Mutations at the interface of a minibinder and a ribosomal protein N-acetylase

The surface covered by the binder was a patchwork of short helices, loops and neighbouring strands on an acetyltransferase, a ribosomal protein N-acetylase. The binder was a helical miniprotein of 68 residues. All structures and outcomes described here were computed, so they are plausible predictions that no experiment has checked.

Target sequence: MPADTPAITLERFREAHIDGVTALYNEPAVCRQVLQMPFQSAEVWRQRLLQNQGNERQLSLVALHQGVVIGSCSLEQYARVRRSHAGSIGMGVATAWQGKGIGSQLLAAVLEVADNWMNLQRVELSVYVDNQAAQALYRKFGFEEEGVMRAYAIRDGVLTDTLNMARLRLGRVGR

Starting binder sequence: SFFDDFFKGRKGMSDEEIEKFLEDLEEMARGGMSKKLLKFAVRAHFFPLDLSDEEVDELAAALVREYQ

Structure prediction before any mutation:
Amino acid sequence: MPADTPAITLERFREAHIDGVTALYNEPAVCRQVLQMPFQSAEVWRQRLLQNQGNERQLSLVALHQGVVIGSCSLEQYARVRRSHAGSIGMGVATAWQGKGIGSQLLAAVLEVADNWMNLQRVELSVYVDNQAAQALYRKFGFEEEGVMRAYAIRDGVLTDTLNMARLRLGRVGR
Amino acid sequence: SFFDDFFKGRKGMSDEEIEKFLEDLEEMARGGMSKKLLKFAVRAHFFPLDLSDEEVDELAAALVREYQ
């Protein structure tokens, strides 16, 4: 780990983290960069946790500093047989922790599972076009732009575009 | 004000950083976030100040009092 990054741990999202994840995604700067509604309740996050019990196609990790949730990253392998080589990622990092390597650590851990345990050949995501920091992070991990989704989401009363990106790991089978 | 006194003389963050992050917490409080949830946000925002449990509780309570 970089010498000036505070120590963090990564854990699978579980009941003890519900309040922390609720607070994370209610941070104004975080909420603006995702699709969560403002004012989301802890009960919504509890329901999501329960819905994913036993779902081996889904992974949610949290990053913790001294027990406090400071980031989250989820991965879902698609359920349709013809799409099961692919999955998608969503991520949020606490405002005060952005630019400190938290997103890199979360993404590295999630992609390890995607590559070596789910054997995904395509991982995709969307990111707001004005979120240059997140785009740079994804490019660092091999994600490439595939297109702009115009008027994809409303944010602060304004229709906003997102960029679709994908990371491909092809040709592994043909060794 | 309470906030001016609370943050006076603390090391680890600039006055600009403190003001910026306090504005975030203020917005969360105005949105009706509970004191319990605000404590998580306080810890995440102000980690360089190394606040004690009592200080975290005090700041979260003040946010509720002033903005709800």

On the target, a mostly helical stretch from D19 to P28 placed the small residues G20, T22 and A23 between the acidic D19 and E27. Nearby lay a strand region bearing H65 and V68, and a segment bearing T95, A96 and W97. The binder covered these with its second and third helices and the loop joining them. Each mutant was compared with the reference, meaning the best design up to that point, initially the starting sequence.

1. L37I, in the binder's third helix, improved the modelled interface. Leucine had rested against target D19 and T22, and isoleucine kept these partners while also reaching A23. The two side chains are equal in size, so branching nearer the backbone probably gave a closer fit to this helical surface. The mutant became the reference.

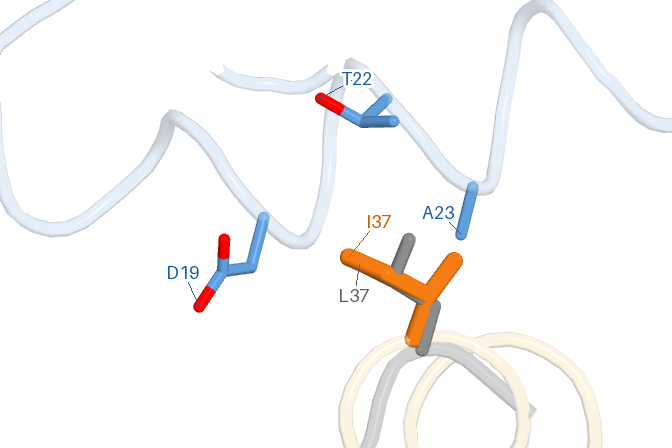
Binder mutation L37I beside target D19, T22 and A23, with the old side chain in gray, the new one in orange and target residues in blue. Here and below, any dashes link polar atoms that lie close in one sampled model; the text counts only contacts that most of the models share.

2. With A44Y, also in the third helix, predicted affinity fell. Alanine had made a backbone hydrogen bond to target W97. Tyrosine preserved it, lay against target A23, L24, V68 and A94, and formed hydrogen bonds to target E27 and the backbone of A23. However, binder D24 left target P28 and came near the like charge of target E27. Accommodating the ring may have shifted the binder at a cost greater than the new contacts repaid, and alanine was kept.

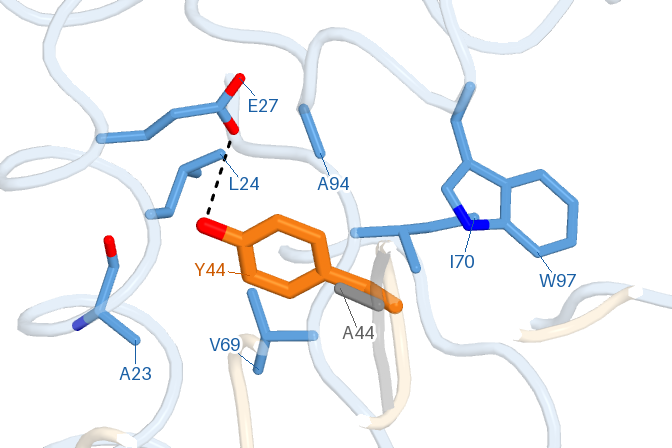
Binder mutation A44Y with target A23, L24, E27, A94 and W97.

3. The modelled interface deteriorated with G31V+M33T, in the second helix and the following loop. Valine sat against target F39, which glycine had only grazed, but threonine lost methionine's hold on target N26 and F39. Farther away, binder D24, M28 and F47 parted from target P28, A23 and A96 respectively, although F47 gained target H65. Neither mutation could be blamed alone, and both were dropped.

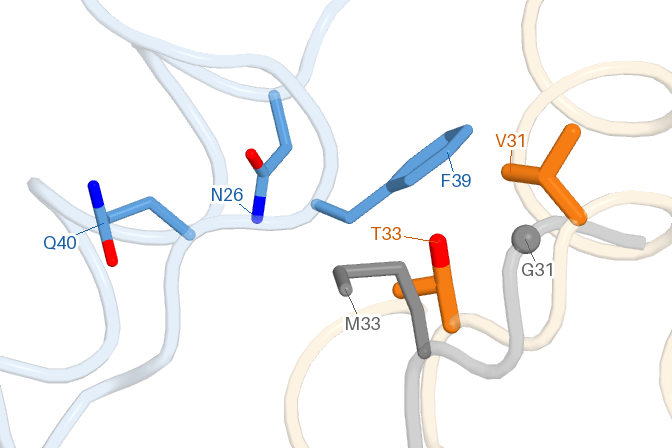
Binder mutations G31V+M33T near target N26, F39 and Q40.

4. F40Q+F47Y, both in the third helix, raised predicted affinity. Glutamine covered target D19 and G20 as phenylalanine had, while tyrosine stayed on target A96 and W97 and exchanged K100 for H65. A polar amide may suit the surroundings of an aspartate, and tyrosine may have seated its ring better, but the contributions were not separated. Both mutations entered the reference.

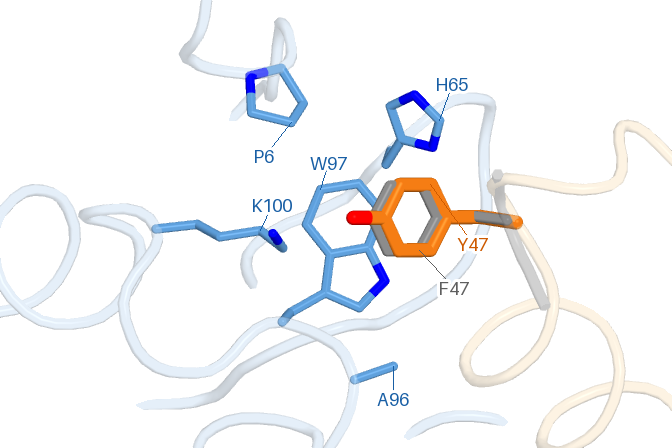
Binder mutation F47Y among target P6, H65, A96, W97 and K100.

5. K36E, early in the third helix, left predicted affinity essentially unchanged. Lysine had formed a salt bridge with target D19, whereas glutamate hardly met that residue. Exposed ion pairs often contribute little because water competes for both charges, which could explain why even a charge reversal was tolerated. The reference retained lysine.

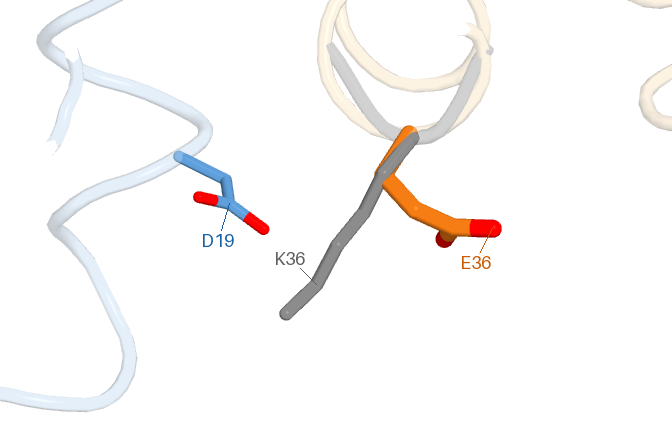
Binder mutation K36E beside target D19.

6. After R43Y, in the third helix, the modelled interface was about as good as before. Arginine and tyrosine both leaned on target V68, suggesting that either an aliphatic stem or a ring could supply the nonpolar contact. The mutation was not carried forward.

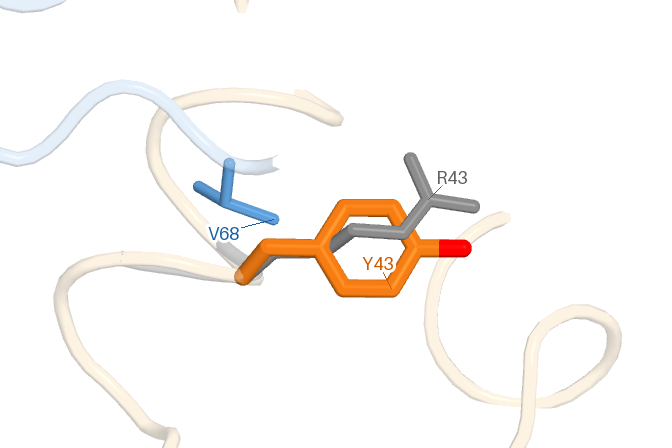
Binder mutation R43Y beside target V68.

7. Predicted affinity fell sharply with M28E+I37S. From the second helix, binder M28 had spanned target A23, N26, E27 and P28, while binder I37 had covered target D19, T22 and A23. The mutant could not be placed reliably on the target, so its contacts were unknown. Removing hydrophobic side chains while bringing a negative charge toward an acidic surface was a plausible cause. The pair was discarded.

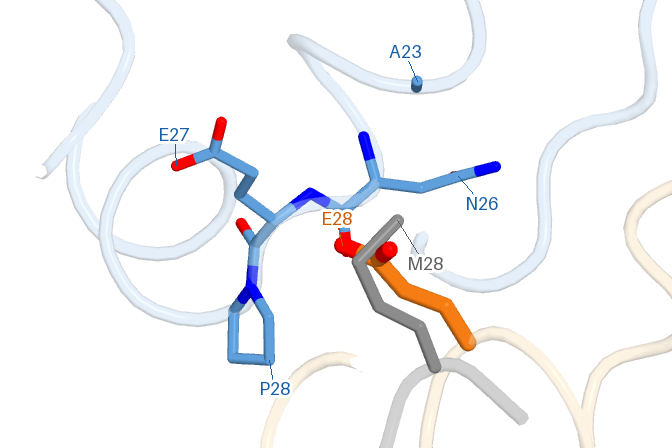
Binder mutation M28E with target A23, N26, E27 and P28.

8. Y47L made the modelled interface deteriorate. Leucine remained against target H65 and W97 and picked up Q66 and V68, but gave up A96, and binder D24 lost touch with target P28. A flat aromatic ring seemed to fit the surface around target A96 and W97 better than a branched aliphatic group. Tyrosine stayed.

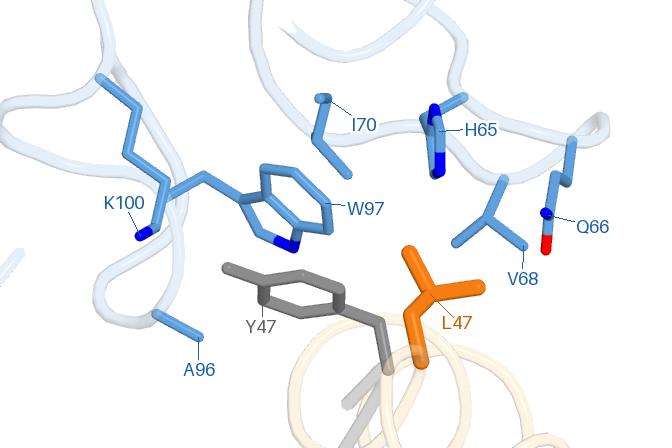
Binder mutation Y47L with target H65, Q66, V68, A96 and W97.

9. A44K brought a large fall in predicted affinity. Where alanine had sat close enough for its backbone to bond with target W97, lysine yielded no dependable bound arrangement. Together with the tyrosine result, this suggested that the position had little room for a large side chain, even one opposite in charge to the target's acidic residues. The reference kept alanine.

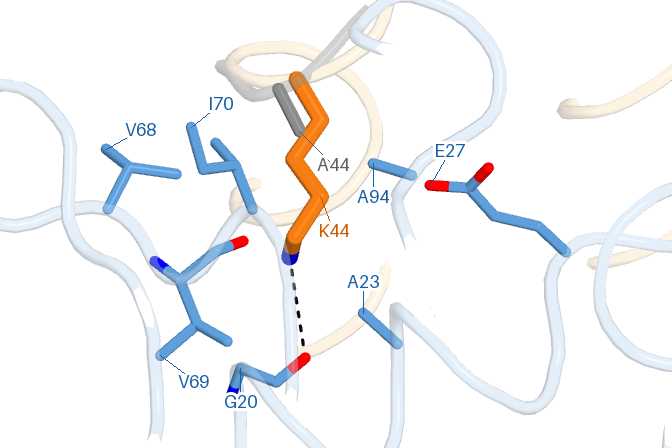
Binder mutation A44K with target G20, A23, E27, V68 and A94.

10. With H45Y, in the third helix, predicted affinity rose. Histidine had lain against target E27, and tyrosine maintained that contact while extending to target T95. The longer side chain probably helped by bridging two separate segments of the site. It was adopted into the reference.

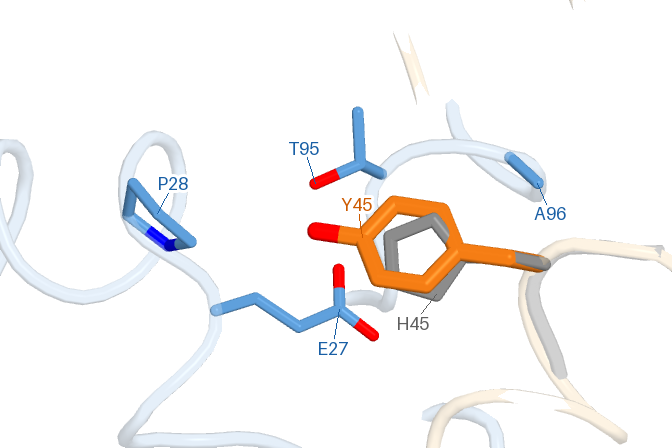
Binder mutation H45Y with target E27, P28, T95 and A96.

11. The modelled interface deteriorated markedly with I37L+Y47Q. The restored leucine no longer reached target A23, and glutamine touched target H65 and W97 but not A96. Binder M28 also lost target A23, and binder M33 lost target F39. The result agreed with the earlier preferences for isoleucine and an aromatic ring, although each mutation's share of the loss was unknown. Neither was kept.

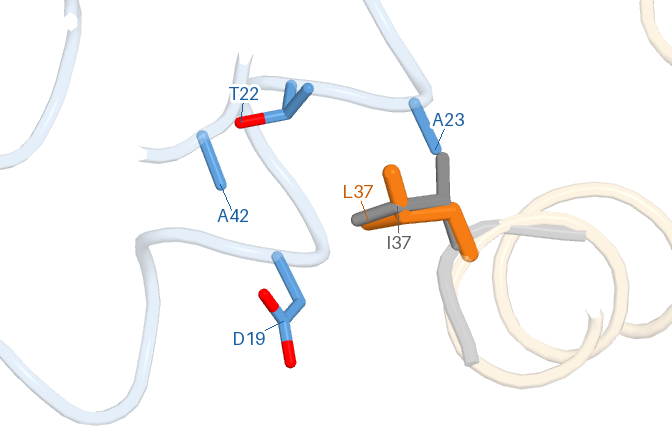
Binder mutation I37L with target D19, T22, A23 and A42.

12. Predicted affinity held steady with M33G, in the binder's connecting loop. Methionine had contacted target N26 and F39, and glycine found no lasting partner. Those contacts therefore appeared dispensable, hinting that mutant 3 had suffered from the incoming valine or threonine more than from the missing methionine. The reference was left as it stood.

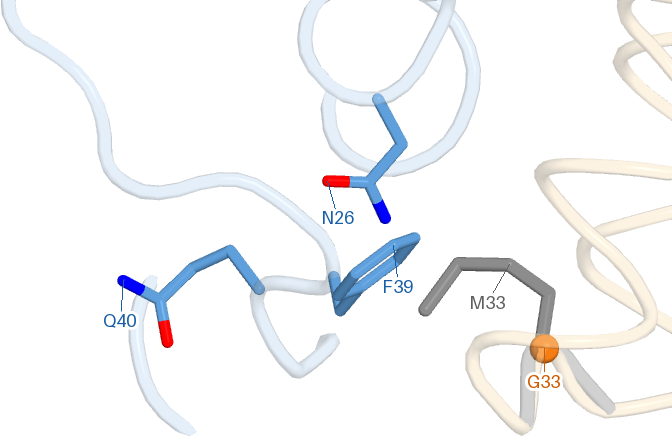
Binder mutation M33G near target N26, F39 and Q40.

13. K36Y+R43Y made no appreciable difference to the modelled interface. Binder Y36 merely brushed target D19, with the salt bridge gone, and binder Y43 took over arginine's contact with target V68. Both positions again looked permissive, and the pair was set aside.

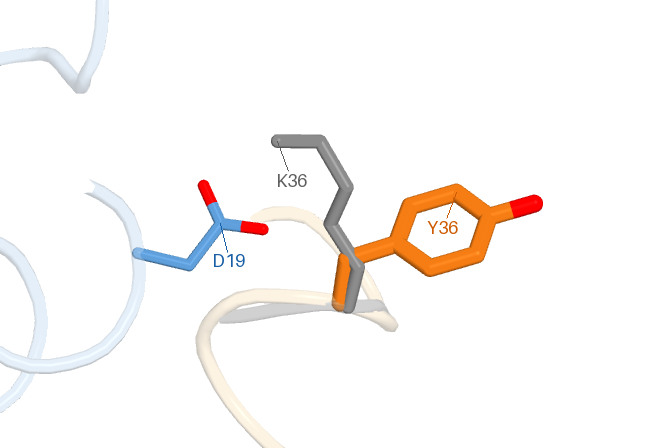
Binder mutation K36Y beside target D19.

14. With Y45F, predicted affinity fell. Phenylalanine still met target E27 but no longer reached T95. Binder F21 now touched target T95, and binder D24 drew close to the like charge of target E27. Since only the hydroxyl had been removed, its added reach or polarity probably mattered, though no hydrogen bond was identified for it. Tyrosine was retained.

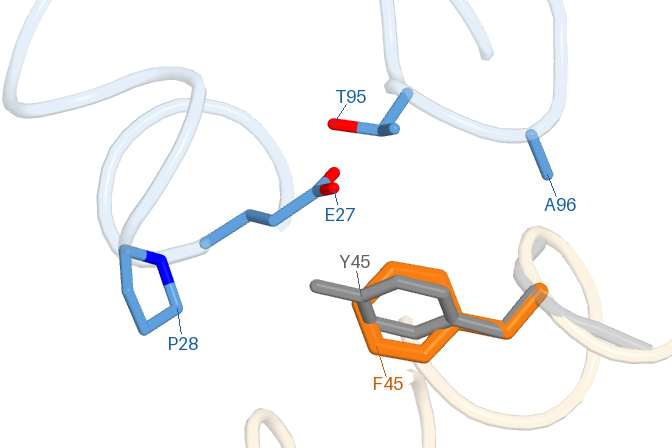
Binder mutation Y45F with target E27, P28, T95 and A96.

15. Q40I left predicted affinity at about the same level. Isoleucine added target A23 to glutamine's contacts with D19 and G20, and binder Y47 gained target K100. The contacts did not explain the lack of benefit. Polarity at binder position 40 appeared not to be essential, but glutamine remained in the reference.

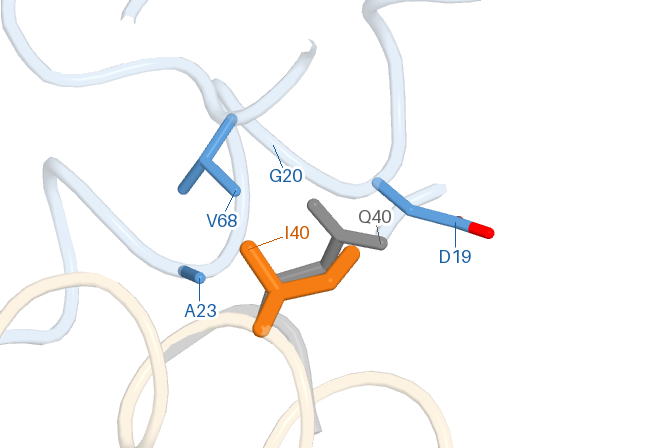
Binder mutation Q40I with target D19, G20, A23 and V68.

The best design overall was mutant 10, which carried L37I+F40Q+H45Y+F47Y. Its interface was modelled with confidence, and its predicted affinity was far above that of the starting binder.

Final binder sequence: SFFDDFFKGRKGMSDEEIEKFLEDLEEMARGGMSKKILKQAVRAYFYPLDLSDEEVDELAAALVREYQ

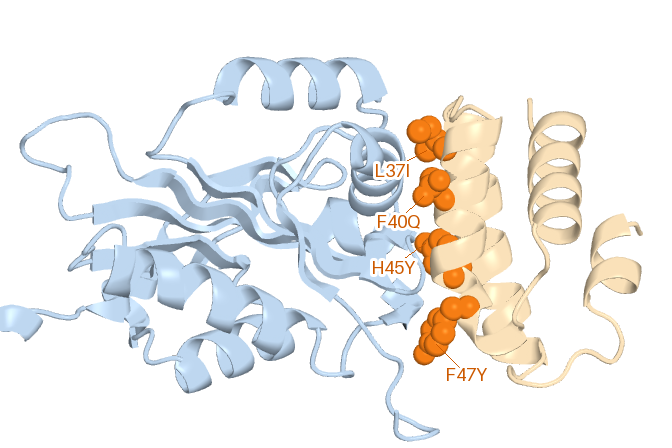
The whole final complex, with the target in pale blue, the binder in pale orange and the side chains of L37I+F40Q+H45Y+F47Y as orange spheres.

The predictions favored a binder that fitted closely against both the target's D19–P28 stretch and its T95–W97 segment. On the binder, this meant isoleucine at 37 to reach target A23, tyrosine at 45 to bridge target E27 and T95, and an aromatic ring at 47 against target A96 and W97. Position 44 did best as a small alanine, with its backbone bonded to target W97. Methionine at 28 probably supplied important hydrophobic packing, although it was never changed alone. Binder positions 33, 36, 40 and 43 accepted quite different side chains, and the salt bridge to target D19 was expendable. The changes to avoid, according to the predictions, were bulk at 44, loss of the hydroxyl at 45, loss of the ring at 47, the combination G31V+M33T, and charged or polar replacements at 28 and 37 together.